Researcher: The target is an N-acetyltransferase from Chloroflexota, possibly one domain of the protein: MANKPLTLRPYTPADQPACLAIFESNTPKYFHPTERLDFEQFLEKLPCPFFVVEMQEQIVGCGGYGTKPEGIIVLVWGMVHRNLHRQGIGTFLLQERIKIILQKTLATRVIVHTSQHSQDFFIRFGFRQTDFKPNYYAPGLHCVEMELALHSE

The starting design is a 94-residue minibinder: SKEVRESVEENYDFLNIIEKIEEIKKLEEFKELKELVKTQLENDENILTISEIADEIYIILRAVDSEEAKELREKKPNEIVGKMAEKFGWDKAR

A model of the two together, with the target as the first chain:
Amino acid sequence: MANKPLTLRPYTPADQPACLAIFESNTPKYFHPTERLDFEQFLEKLPCPFFVVEMQEQIVGCGGYGTKPEGIIVLVWGMVHRNLHRQGIGTFLLQERIKIILQKTLATRVIVHTSQHSQDFFIRFGFRQTDFKPNYYAPGLHCVEMELALHSE
Amino acid sequence: SKEVRESVEENYDFLNIIEKIEEIKKLEEFKELKELVKTQLENDENILTISEIADEIYIILRAVDSEEAKELREKKPNEIVGKMAEKFGWDKAR
């Protein structure tokens, strides 16, 4: 439900400063500062498809996906600039990634590792919690593993 | 680049899988994927990410319906994909 047009496009290395700024805007509540190195290394290696969301020619979000054994997909590094939460950008990012996953892979299951703060967002899209690891990222910042079935019942 | 070089071993692992599957079925789509992976290694290019190569292998293996491919579908690709997802960190990434 974004009020302004959004586009999704592939990440390029020129986008790294914007993606790191988005990461920083979400610390310490959604990401802990110690995770920055992991994100930097992911962006430098680019082992998986990764995308940015543009609104009015500005990068406002990013996220990707990777393939696990048996063709199970994991969402990776999905985030929206902290000041732009609850404006439909996260919904757009998730739905566009699911469309690409359905087009490009045989996946029937999608997994995400998120915080307790984003859990309700994923529940609204049909994800179910499958695991919980207290204080996994930092004291008070928990890992919630969640799963979505993509195939028809 | 240094980051691209870190995936060289993984591309060779996938080439080995592709070659074994090609021996079983000799499919043209494996030949195309094999040449693409070889080309990006030789030219130091990033045409497909490591994860995308895994997706292509799973798609091709699903299309192959032989007893030999069944065993290959269930064991070797999963081992390599699991190792790569762990090595590059996307198996547990945020």

Where does it sit?

Modeller: Every structure and binding effect here is a model prediction, not an experimental finding. The binder's fourth and fifth helices lie against the target's P47–P49 loop and the stretch from G66 to G71. Its first helix approaches target K45, and its C-terminal tail reaches target W77, E35 and Y137.

Researcher: Does the G82R variant lose or gain affinity relative to the starting design?

Modeller: It loses predicted affinity. In the binder's fifth helix, glycine and arginine alike only graze target P69. Elsewhere, binder S51 loses a hydrogen bond to target T67, and binder Y58 loses its contact with T67 and its bond to the target's E70 backbone. The bulkier residue may disturb how the helices sit. The starting design remains the current lead.

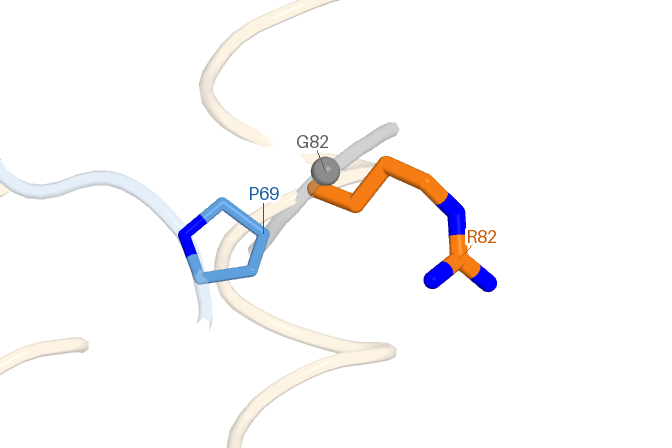
G82R beside target P69, with the old side chain gray, the new one orange and the target's residues blue. Dashes in these pictures mark polar contacts in a single prediction; the description keeps to bonds found in a majority of the models.

Researcher: Does W90T reduce the binder's affinity for the target?

Modeller: Yes, the predicted drop is large. The tail's tryptophan rests against target P47, C48, G66 and T67 and hydrogen-bonds to the T67 backbone. With threonine, no reliable binding arrangement emerges. A small polar side chain probably covers too little of this patch.

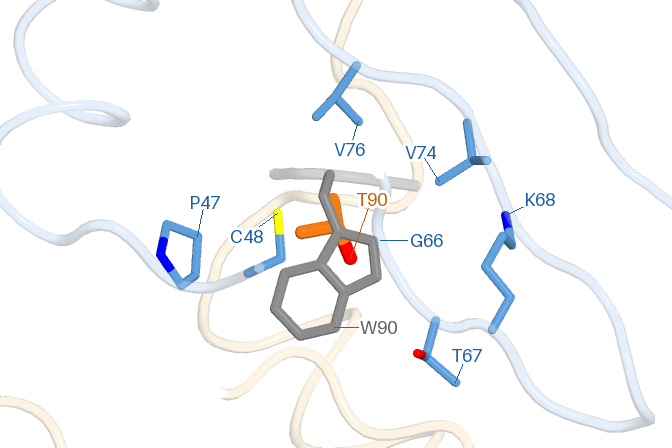
W90T with target P47, C48, G66, T67 and V74.

Researcher: Is V81A a gain-of-affinity substitution?

Modeller: No, it sharply reduces predicted affinity. This valine in the fifth helix sits against target K68 and P69, and the alanine variant cannot be placed with confidence. Valine's extra methyl groups likely supply a close nonpolar fit.

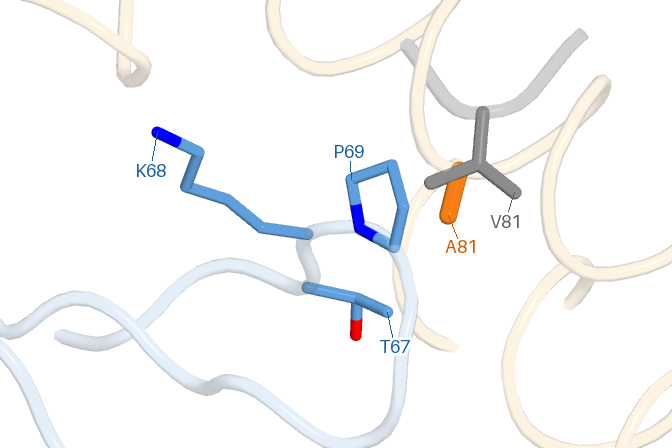
V81A near target T67, K68 and P69.

Researcher: Does W90L make this a better binder?

Modeller: Yes, it is predicted to. Leucine gives up tryptophan's contacts with target P47, C48 and T67, keeps G66 and reaches V74. Binder S51 trades a hydrogen bond to T67 for one to the P47 backbone, and the first helix gains contacts with target K45 and L46, though binder R94 loses its backbone bond with target W77. Taken with threonine, this suggests the position needs hydrophobic bulk but not an aromatic ring. W90L is carried into the current lead.

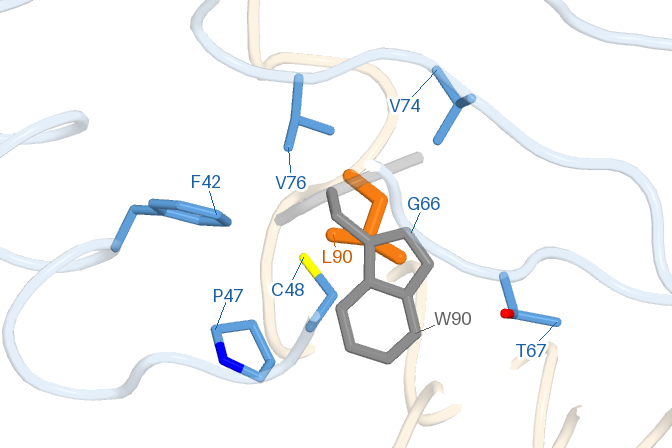
W90L among target P47, C48, G66, T67 and V74.

Researcher: Does the V81E variant lose or gain affinity against that lead?

Modeller: It loses heavily in the prediction. Valine now touches target T67 as well as K68 and P69, whereas glutamate leaves the binder's placement uncertain. Despite the nearby lysine, a charged group seems a poor substitute for compact hydrocarbon.

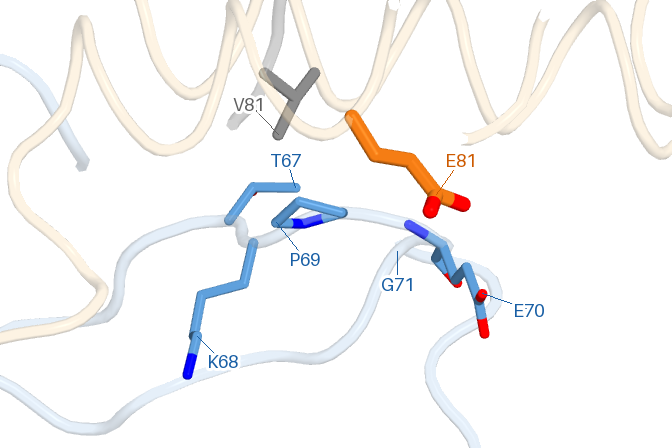
V81E, with the variant laid onto the earlier design's pose, near target T67, K68 and P69.

Researcher: Does S51F reduce affinity?

Modeller: Yes, the modelled loss is severe. Near the start of the fourth helix, this serine touches target C48 and hydrogen-bonds with P47 and T67. No dependable complex is predicted with phenylalanine, which lacks the hydroxyl and is probably too large for the space.

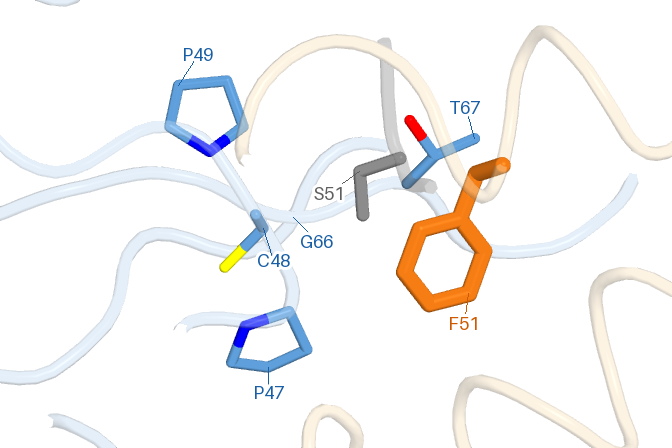
S51F with target P47, C48, G66 and T67.

Researcher: Is N11A a gain-of-affinity change?

Modeller: Yes, predicted affinity improves. Neither residue at this first-helix position makes lasting contact with the target. Along the same helix, E3 exchanges its packing against target K45 and L46 for a salt bridge with K45, and V4 replaces E6 against that lysine. Alanine favors helices more than asparagine does, so it may steady this one. N11A joins the current lead.

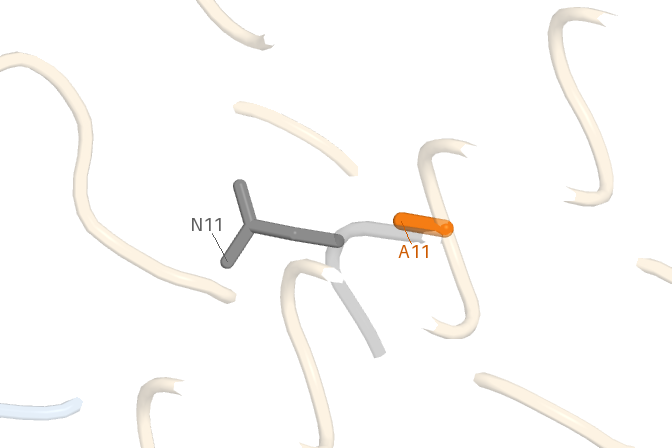
N11A, with the old binder laid onto the new pose and no target residue close enough to draw.

Researcher: Does N78E make a better binder?

Modeller: No, a worse one by prediction. At this fifth-helix position, glutamate keeps asparagine's contact with target P69 and its hydrogen bond to the E70 backbone, but no longer packs against E70. Binder Y58 also loses its E70 bond and its contact with target G71. Placing an acid beside the target's own glutamate is plausibly unfavorable.

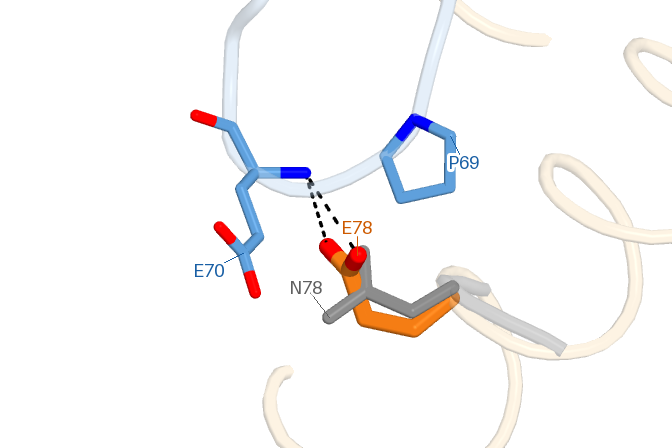
N78E beside target P69 and E70.

Researcher: Does the E3K variant lose or gain affinity relative to the current lead?

Modeller: It loses a great deal of predicted affinity. The first helix's salt bridge with target K45 gives way to positive charges sitting close together, and repulsion is the likely cause. Binder Y58 again loses its links to target E70 and G71.

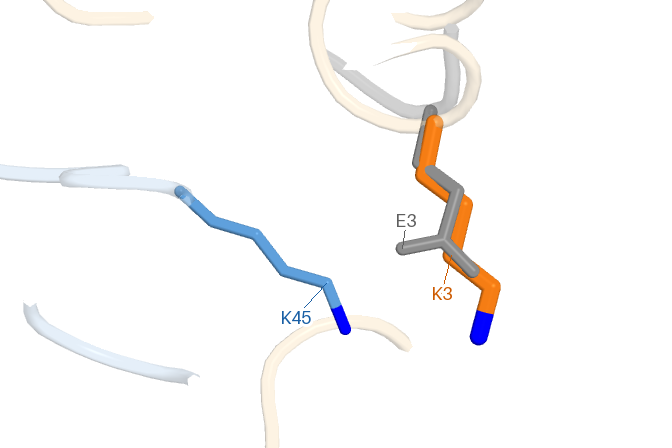
E3K beside target K45.

Researcher: Does S51G reduce affinity?

Modeller: Yes, it is predicted to fall steeply. Glycine keeps the backbone bond with target P47 but loses serine's packing against C48, G66 and T67 and its hydrogen bonds with T67. Binder I50 loses its backbone bond with P47, and Y58 its links to target E70 and G71. With phenylalanine also faring badly, the spot appears to need a small side chain that can hydrogen-bond.

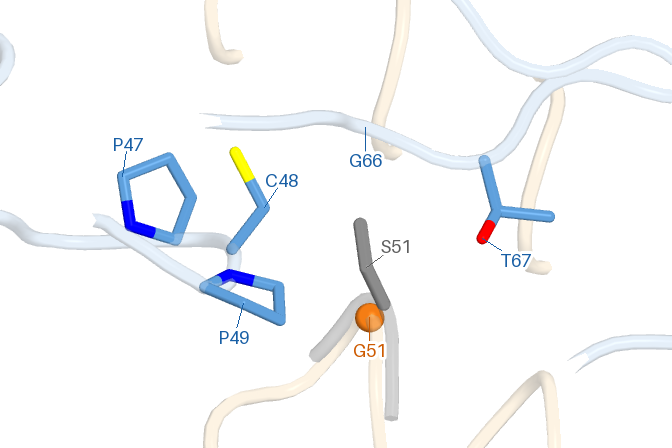
S51G with target P47, C48, G66 and T67.

Researcher: Is T49I a gain-of-affinity substitution?

Modeller: No, it lowers predicted affinity. In the loop before the fourth helix, both residues touch target P47, C48 and P49. Binder S51 and L90 pick up interactions, but I50 loses its backbone bond with P47. Threonine often caps the start of a helix with its hydroxyl, which isoleucine cannot do, so the local backbone may be less well held.

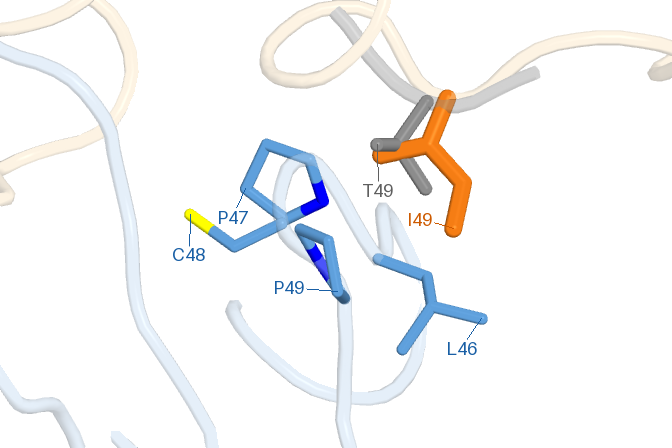
T49I alongside target L46, P47, C48 and P49.

Researcher: Does E86K make this a better binder?

Modeller: Yes, according to the prediction. This fifth-helix position has no persistent target contact with either charge. In the tail, binder A93 gains a hydrogen bond from its backbone to target H113. The effect is presumably indirect, and the contacts do not show how it arises. The current lead now carries E86K along with W90L and N11A.

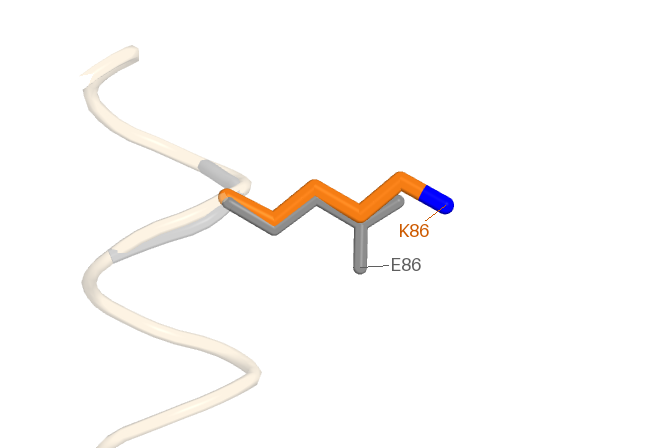
E86K, with no target residue close enough to draw.

Researcher: Does the E52K variant lose or gain affinity?

Modeller: It loses substantially in the model. The fourth-helix glutamate lies against target P49, while lysine leaves P49 and just brushes target K104. Some contacts appear elsewhere, but binder S51 stops packing against target T67 and A93 loses its bond to target H113. Losing the P49 contact may matter, as may bringing a positive charge near K104.

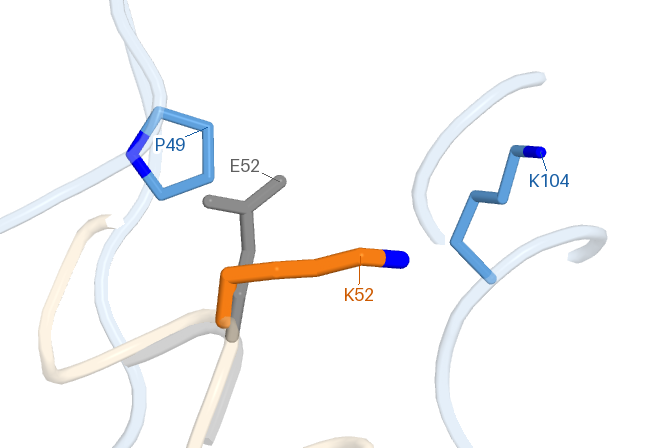
E52K with target P49 and K104.

Researcher: Does I50P reduce affinity?

Modeller: No, predicted affinity stays about the same. Isoleucine's backbone hydrogen bond with target P47 is replaced by proline resting against that residue, and binder S51 loses its packing with target T67. Proline has no amide hydrogen to donate, but it is often tolerated at the very start of a helix, as it seems to be here. The current lead keeps isoleucine.

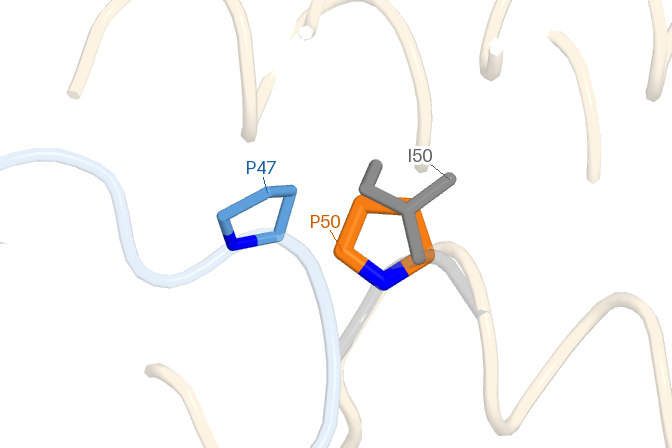
I50P beside target P47.

Researcher: Is E52P a gain-of-affinity change?

Modeller: No, it greatly reduces predicted affinity. Glutamate touches target P49, but the proline variant has no trustworthy placement. Proline may distort the backbone next to binder S51. Since lysine also fares badly, glutamate's own fit against P49 probably counts too.

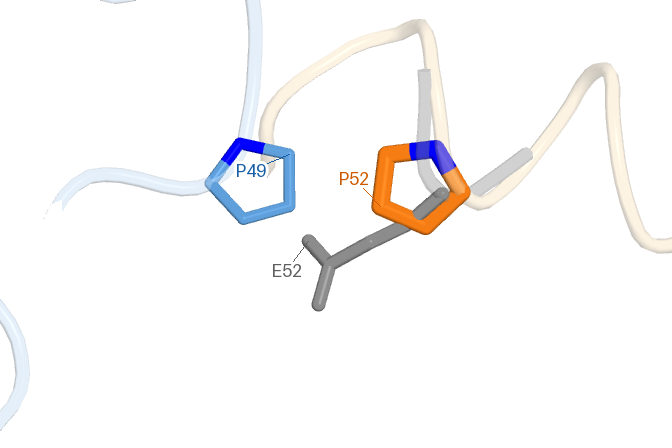
E52P beside target P49.

Researcher: Does A93M make a better binder?

Modeller: No, it is predicted to make a worse one. In the tail, methionine keeps alanine's contacts with target V76, W77 and H113 and also reaches F42. Other interactions appear too, yet binder S51 stops packing against target G66 and T67, and A54 leaves T67. The longer side chain may ease the fourth helix off that strand, so added contacts need not mean a better fit.

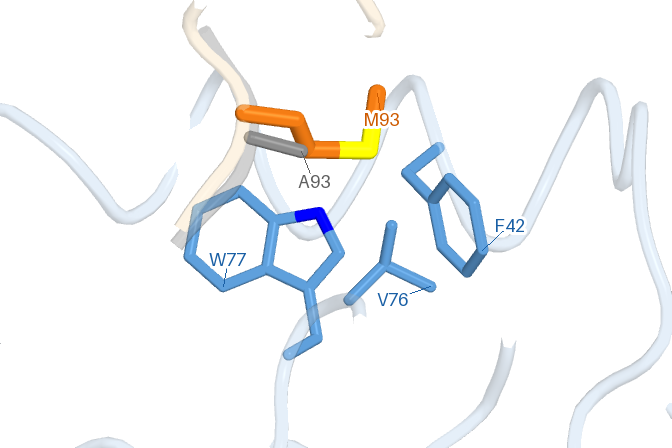
A93M with target F42, V76 and W77.

Researcher: With N11A and E86K now present, does V81E lose or gain affinity relative to the current lead?

Modeller: It again shows a large predicted loss. This time glutamate can be placed, touching target T67, K68 and P69 as valine does, but forming no salt bridge with K68. Binder I50 loses its backbone bond with target P47, and S51's contacts with target G66 and T67 rearrange. Together with alanine, this suggests that both valine's size and its nonpolar character matter.

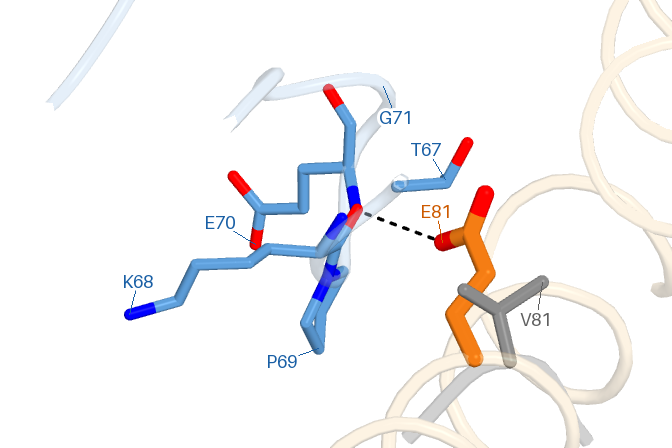
V81E with target T67, K68, P69, E70 and G71.

Researcher: Does R94A reduce affinity?

Modeller: Yes, the predicted reduction is large. The C-terminal arginine forms a salt bridge with target E35, hydrogen-bonds to Y137 and the Y30 backbone, and lies against F31, W77 and Y137. With alanine, the binding arrangement becomes unreliable. Arginine probably anchors the tail by combining reach, positive charge and a flat group suited to aromatic neighbors.

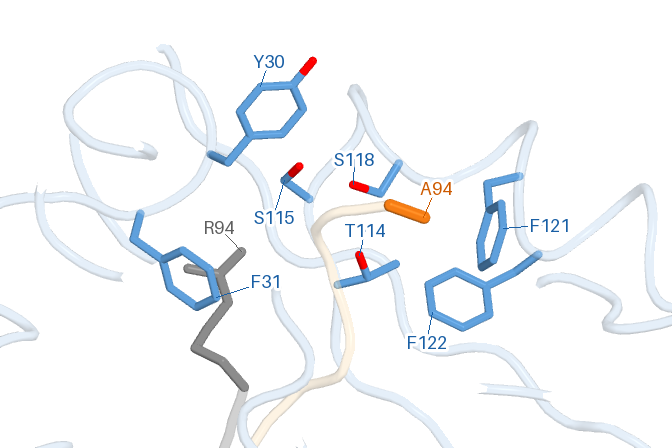
R94A, with the variant laid onto the earlier design's pose, near target Y30, F31, T114 and S115.

Researcher: Which design comes out best overall?

Modeller: The one carrying W90L, N11A and E86K, which has a confidently modelled interface and is predicted to bind far better than the start: SKEVRESVEEAYDFLNIIEKIEEIKKLEEFKELKELVKTQLENDENILTISEIADEIYIILRAVDSEEAKELREKKPNEIVGKMAKKFGLDKAR

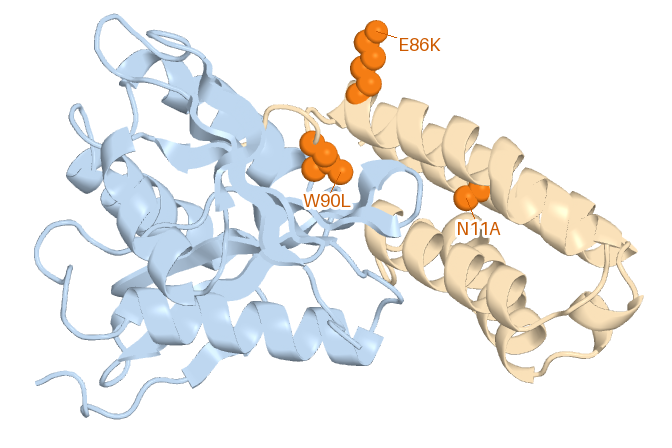
The whole final complex, with the target pale blue, the binder pale orange and the side chains that differ from the start as orange spheres.

Researcher: So what does this target want from a binder?

Modeller: The predictions favor a close fit to the target's P47–P49 loop and G66–G71 stretch. On the binder, that means threonine at 49, a small hydrogen-bonding serine at 51, glutamate at 52, a compact hydrophobic valine at 81 and neutral asparagine at 78. Binder Y58 is never changed, but its bond to the target's E70 backbone disappears in several of the poorer designs.

Around that center, they favor an acid at binder position 3 facing target K45 and arginine at 94 reaching target E35 and its aromatic neighbors. The tail does best with leucine at 90 and alanine at 93. Away from the contact surface, alanine at 11 and lysine at 86 appear to help indirectly.

The predictions argue against extra bulk at binder positions 51, 82 and 93, and against cutting back to a much smaller side chain at 51, 81, 90 or 94. They also disfavor charge at 81, like charges beside target K45, E70 or K104, and proline at binder position 52, although it is tolerated at 50.